The target was the Zn-finger domain of a CDGSH type-containing protein from Actinomycetes.

Target sequence: MTSIITPYEDGPLIVRGDFELRTPEGEPIDAARDTIALCRCGRSADKPFCDGTHKTFRFKAGTGRDHPPARPGDPQDA

Starting minibinder sequence: SKNPNFDFRGNVRYVRGQVEQLIETLESLPRPDRRKLRRILRLRRRLYRQIERGQYRRGRRTFNRIFELVDEILAEQ

Folding the sequences together gives this model.
């Protein structure tokens, strides 16, 4: 039982596989398919789903490739 | 499919948005299966015509076919 979430450069999060999409209250959000595109630009007219607005605003975001790795066992200092 | 009872007719804006975003994603891949992508583009034209003409049962089938191909292309990556 695996779900894959892929951030595409300057675009949406694509979710594939076995997942549930729910409101903060726990209510199911109907996804229709096992593959969906979620907004990360903040501007979609159909949140949480991507609708292409990121292109209009020239949204910029990476794929996570540059996220620094956490070291296993490192303390969580403030 | 995720929800066989999905209200396709009531959610055509969602349907169009997801189709457009998945196509854009596939077009951004370094080595997409071009034959399947070309097929998806033809199905998109059919889908939008079916929606415009109120052919929602046919449109649902076309929508599902598009996503079957999307899933195949993404699985190949």
């Amino acid at each position: 039982m695996t779900s894959i979430i892929t951030p595409y450069e300057d675009g949406p999060l694509i979710v594939r596989g076995d997942f549930e999409l729910r409101t903060p209250e726990g209510e199911p959000i109907d996804a229709a398919r096992d593959t969906i595109a979620l907004c990360r630009c903040g501007r979609s007219a159909d949140k949480p789903f991507c609708d292409g607005t990121h292109k209009t605003f020239r949204f910029k975001a990476g794929t996570g490739r540059d996220h620094p790795p956490a070291r296993p066992g490192d303390p969580q200092d403030a | 499919s995720k929800n066989p009872n999905f209200d396709f007719r009531g959610n055509v804006r969602y349907v169009r948005g997801q189709v457009e975003q998945l196509i854009e994603t596939l077009e951004s891949l370094p080595r997409p299966d071009r034959r399947k992508l070309r097929r998806i583009l033809r199905l998109r034209r059919r889908l939008y015509r079916q929606i415009e003409r109120g052919q929602y049962r046919r449109g649902r089938r076309t929508f599902n076919r598009i996503f079957e191909l999307v899933d195949e292309i993404l699985a190949e990556q």

All structures and binding outcomes below are predictions from modeled complexes, not measurements.

## Design 1

Carrying F63W/L74D, the modeled complex appeared about as stable as the start, which remained the running best. On binder helix 3, W63 lay against target A32 and R33, as phenylalanine had. D74 added a salt bridge to target R16, but binder D71 lost its bridge to target R33, so the effects may have canceled.

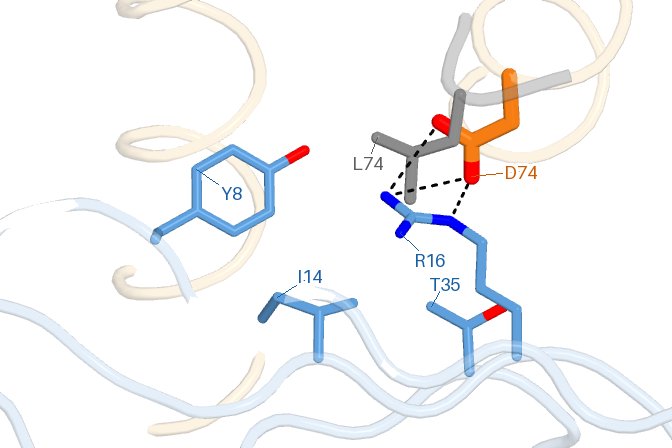
L74D beside target Y8, I14, R16 and T35, with the old side chain gray, the new one orange and target residues blue. Dashes in these pictures mark polar contacts in a single prediction; the text counts only contacts that most of the models share.

## Design 2

With E24H, the binder was expected to bind about as tightly. On helix 1, histidine still touched target K55 but gave up glutamate's salt bridge to it and a hydrogen bond to target H54. Those bonds were perhaps worth little, or were offset by new packing of binder Q21 against target P12 and A37.

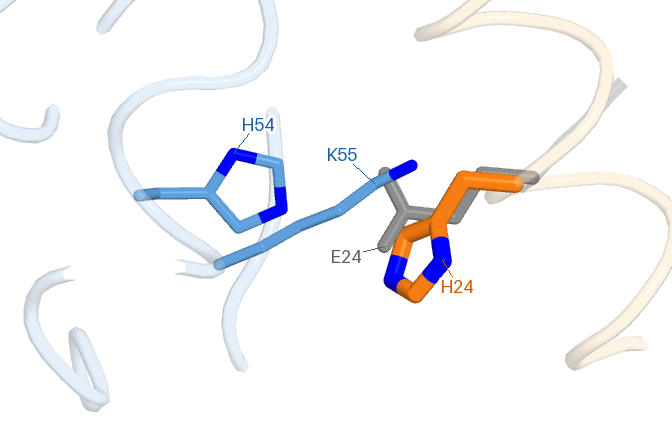
E24H beside target H54 and K55.

## Design 3

For N3W/Q18V/F63W/L74D, binding was predicted to fall sharply, and no reliable pose emerged. Binder N3, in the N-terminal loop, had hydrogen-bonded to target D30, and Q18, on helix 1, to the backbone of target A37 and C50. Because the other two changes were tolerated in design 1, replacing one or both amides was the likelier cause.

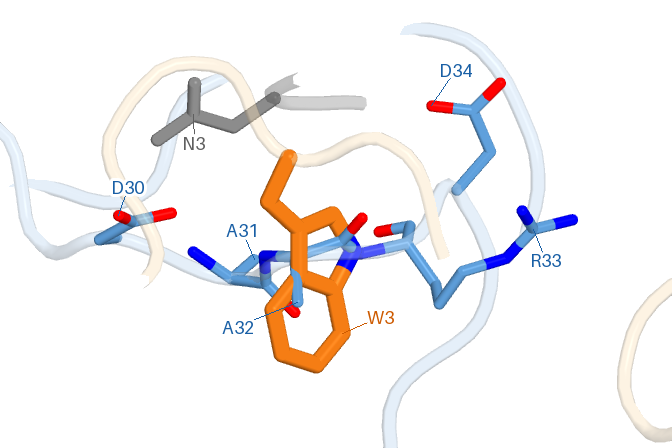
N3W, laid onto the earlier pose, near target D30 through D34.

## Design 4

The predicted effect of S1G/F67Y/E68K/L74F on binding was roughly neutral. Binder G1 formed a backbone hydrogen bond with target F19. On helix 3, Y67 kept the packing against target R33 and T35, position 68 stayed marginal, and F74 reached beyond target R16 to Y8, I14 and T35. Binder L22 lost contact with target I14, possibly offsetting these gains.

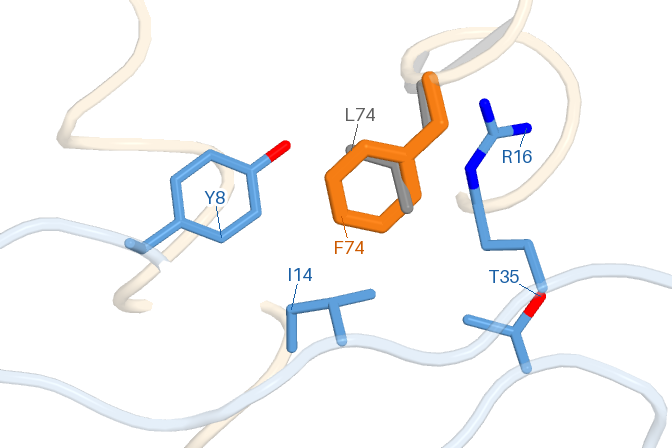
L74F beside target Y8, I14, R16 and T35.

## Design 5

Carrying N3Y/F63E, the modeled complex appeared about as stable as the running best. Binder Y3 exchanged a hydrogen bond for packing along target D30 through R33, while E63 exchanged aromatic packing for a salt bridge to target R33. Binder K2 and R60 gained polar contacts, but N64 and D71 lost their bonds to that arginine, suggesting an even trade.

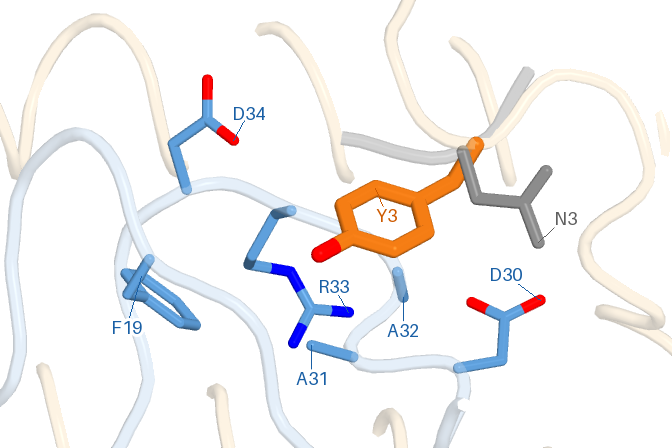
N3Y beside target F19 and D30 through D34.

## Design 6

With K2N, the binder was expected to bind about as tightly. Asparagine in this loop position rested against target R33, as lysine had. Small gains and losses followed elsewhere, including loss of the hydrogen bond from binder N3 to target D30, which therefore seemed dispensable.

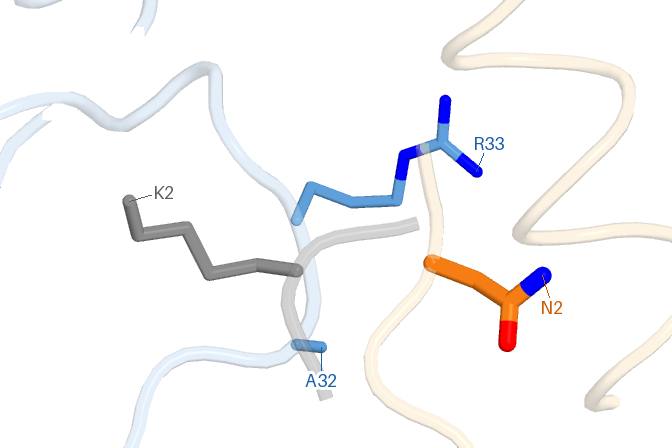
K2N near target A32 and R33, with the old binder laid onto the new pose.

## Design 7

For F6R, binding was predicted to fall steeply. In the binder's N-terminal loop, phenylalanine had lain against target D30 and A32, whereas the variant could not be placed with confidence. Although arginine might in principle pair with that aspartate, the site apparently needed the ring's nonpolar surface.

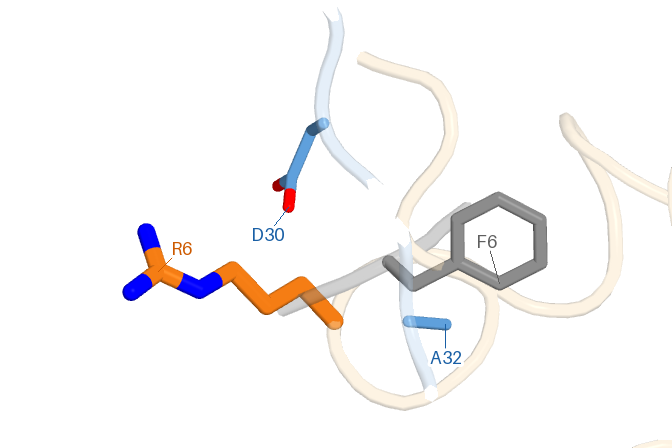
F6R beside target D30 and A32.

## Design 8

The predicted effect of Q21H/L22Y on binding was strongly detrimental. On binder helix 1, Q21 had touched target C50 and D51, and L22 had packed against target strand residues I14 and T35. The rings may have been too bulky, but the pose was uncertain and neither change was tested alone.

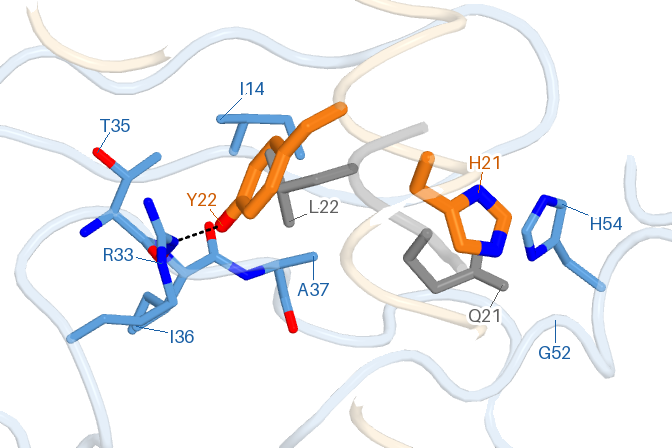
Q21H/L22Y near target I14, T35, I36, A37 and H54.

## Design 9

Carrying K2R/N3L, the modeled complex appeared less stable than the running best. Binder K2 had touched target R33, and N3 had hydrogen-bonded to target D30. That bond had been lost without penalty in designs 5 and 6, and with no dependable new pose, the contacts left the decline unexplained.

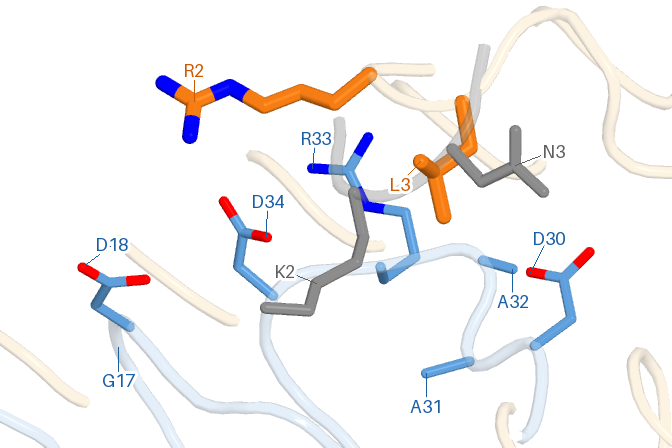
K2R/N3L, laid onto the earlier pose, near target D30 through D34.

## Design 10

With F6D/D71K, the binder was expected to bind much less tightly, and its placement was unresolved. The loop again lost its ring against target D30 and A32. On helix 3, a positive lysine replaced the aspartate that had paired with target R33 and hydrogen-bonded to T35. Either change could have been responsible.

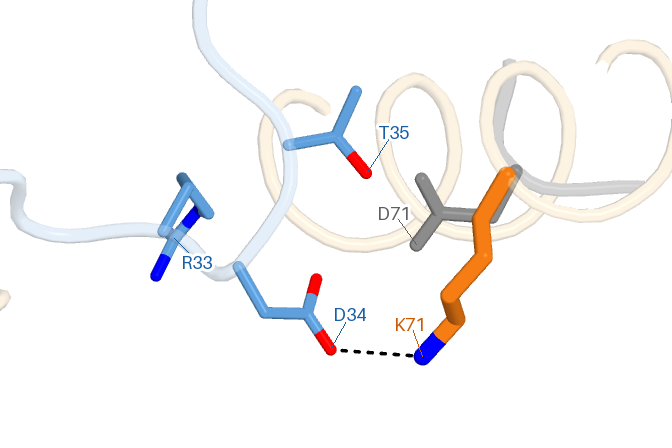
D71K beside target R33, D34 and T35.

## Design 11

For Q21A/E24D, binding was predicted to rise, and this became the running best. Both helix 1 side chains shortened: A21 kept contact with target C50 but not D51, and D24 only grazed target H54 and K55. Binder Y14 gained packing against target A32, while L22 shifted from target T35 to A37. Less bulk may have let the helix seat better.

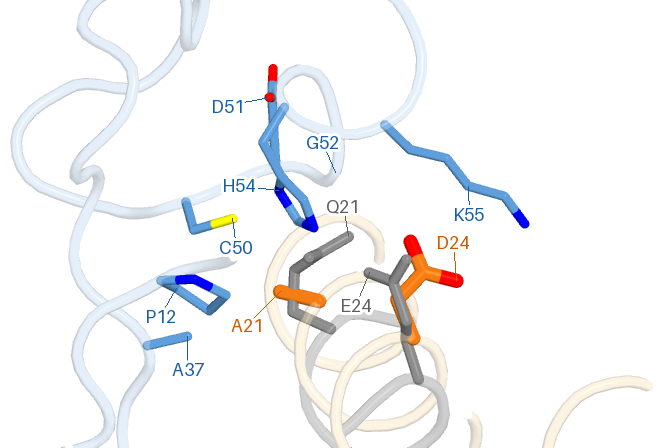
Q21A/E24D near target C50, D51, H54 and K55.

## Design 12

The predicted effect of Y14Q on binding was detrimental. On binder helix 1, tyrosine had packed against target A32 and F49 and hydrogen-bonded to the A32 backbone. Glutamine kept that bond and the F49 contact, adding hydrogen bonds to target D30 and D46, but lost the A32 packing. Extra polar contacts apparently could not replace the ring.

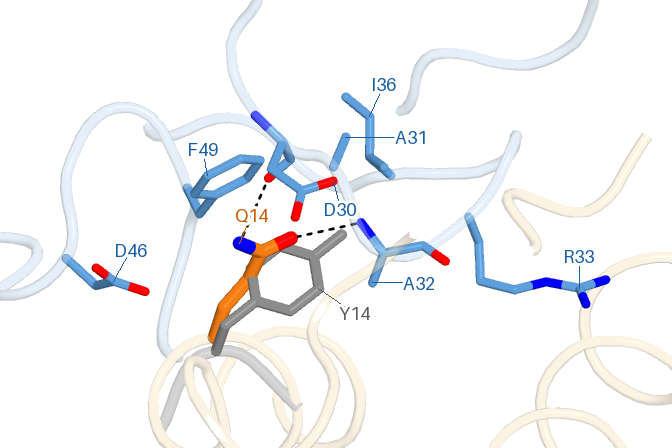
Y14Q near target D30, A32, D46 and F49.

## Design 13

Carrying Q18E, the modeled complex appeared far less stable than the running best. Binder Q18 had hydrogen-bonded to the backbone of target A37 and C50. Glutamate lost the C50 bond, and the bridge from binder D71 to target R33 also disappeared. An amide can donate hydrogen bonds and a carboxylate cannot, which probably mattered, as did placing a charge within the interface.

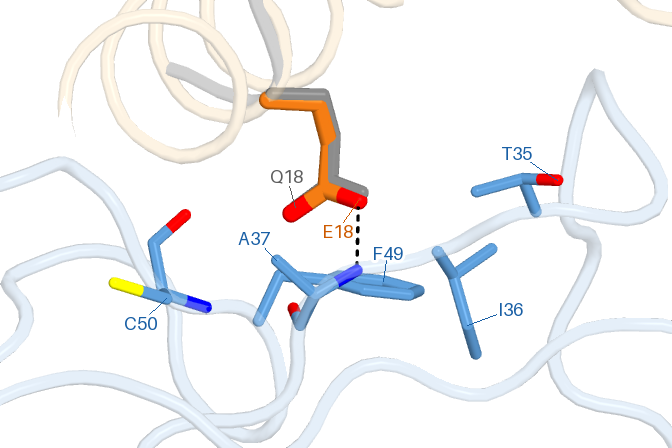
Q18E near target A37, F49 and C50.

## Design 14

With E68D, the binder was expected to bind more tightly, and the change was carried forward. On helix 3, glutamate had scarcely met target R33, whereas aspartate formed a salt bridge with it. The charge was unchanged, so the shorter side chain probably positioned it better.

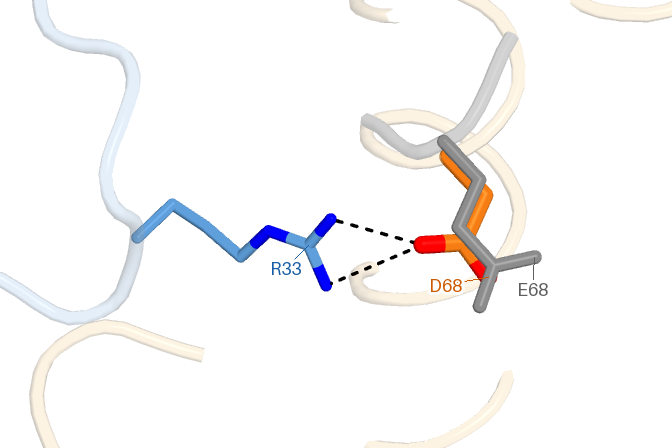
E68D beside target R33.

## Design 15

For K2Q/G17N/L22M/L29I, binding was predicted to rise, and all four changes entered the running best. On binder helix 1, flexible M22 added target T35 and I36 to leucine's contacts with I14 and A37, while N17 settled against target D51. In the binder's loops, I29 kept touching target Y8, and Q2 largely withdrew as S1 bonded to target D34.

Fuller packing may explain the gain, although no change was isolated. Binder Q18 also lost its bond to target C50, so that loss alone was unlikely to explain design 13.

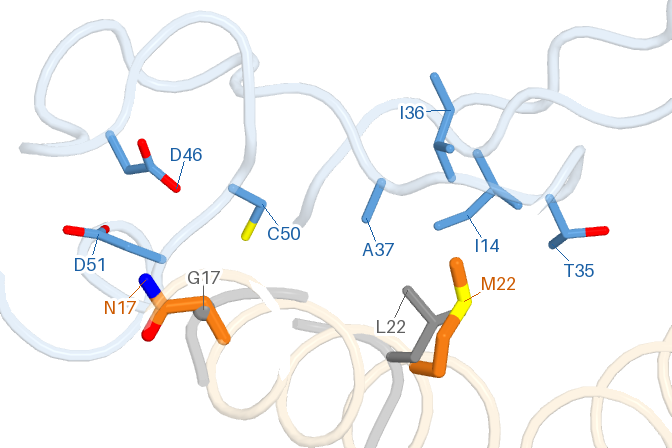
G17N/L22M near target I14, T35, I36, A37 and D51.

## Design 16

The predicted effect of N64E on binding was detrimental. On binder helix 3, asparagine's hydrogen bonds with target R33 gave way to a salt bridge. Binder D68 and D71 already paired with that arginine, so another acid may have crowded negative charge while sacrificing useful bonds.

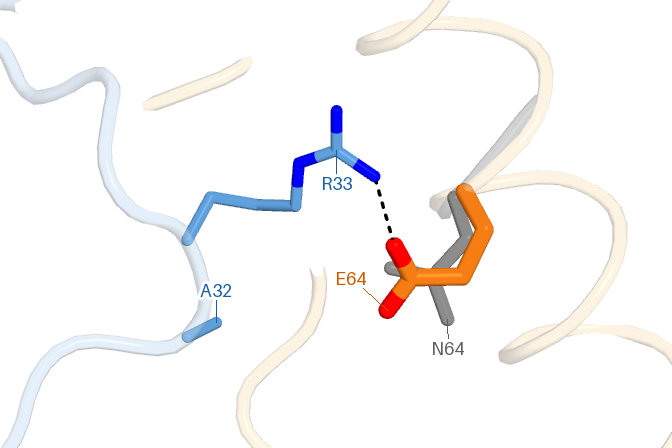
N64E beside target A32 and R33.

## Design 17

Carrying T25V/D71E, the modeled complex appeared more stable than the running best and replaced it. On binder helix 1, valine exchanged a hydroxyl for a methyl and added target P12 to its contacts with Y8 and I14, a plausible match for this nonpolar patch. Binder E71 kept aspartate's bonds to target R33 and T35 and gained packing against T35. Either change, or both, could have helped.

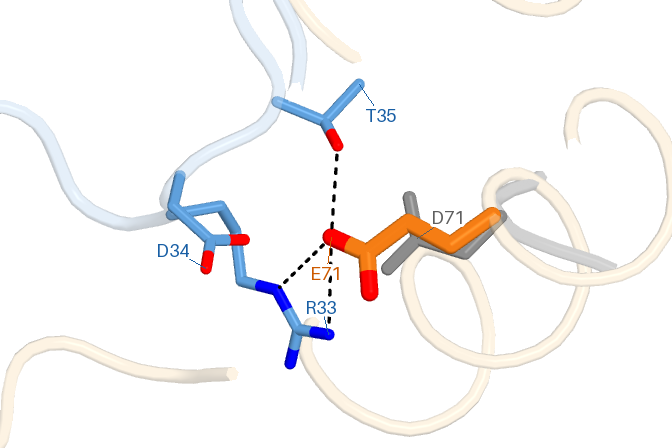
D71E beside target R33, D34 and T35.

## Design 18

With D24K/E71N, the binder was expected to bind far less tightly, and no trustworthy pose was found. In the running best, binder D24 had formed a salt bridge with target K55, and E71 with target R33. Reversing one charge and removing the other probably spoiled this complementarity, though their shares could not be separated.

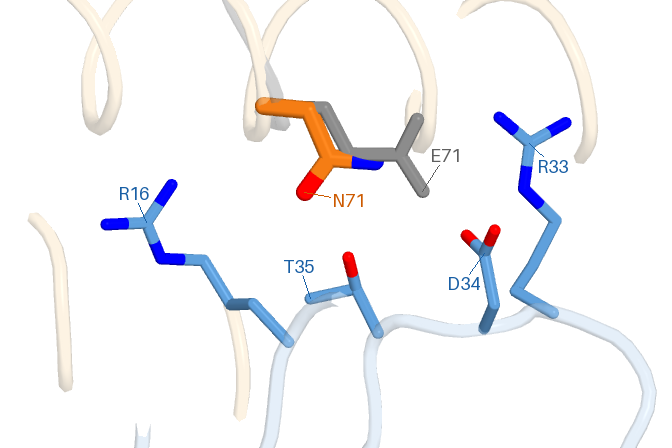
E71N, laid onto the earlier pose, near target R16, R33, D34 and T35.

## The final design

Design 17 was the best overall and was predicted to bind far more tightly than the start. It carried K2Q/G17N/Q21A/L22M/E24D/T25V/L29I/E68D/D71E.

Final sequence: SQNPNFDFRGNVRYVRNQVEAMIDVLESIPRPDRRKLRRILRLRRRLYRQIERGQYRRGRRTFNRIFDLVEEILAEQ

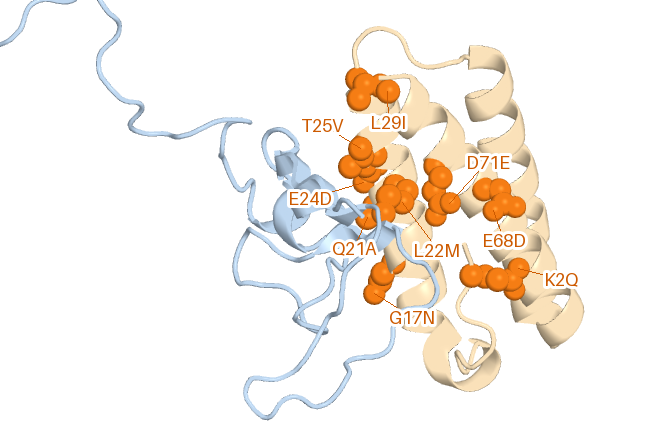
The final complex, with the target pale blue, the binder pale orange and side chains that differ from the start as orange spheres.

The predictions favored aromatic rings at binder positions 6 and 14, near target A32, and a neutral amide at 18 against the backbone of target A37. They also favored small A21, flexible M22 and nonpolar V25 along binder helix 1, although each arrived with other changes. Target R33 was best served by acids at binder positions 68 and 71, with asparagine at 64. An acid at binder position 24 suited target K55 but was not essential.

The clearest changes to avoid were a charge at binder position 6 or 18, loss of the ring at 14, and another acid at 64. Combined changes also cautioned against rings at 21 and 22 and lysine at 24 or 71.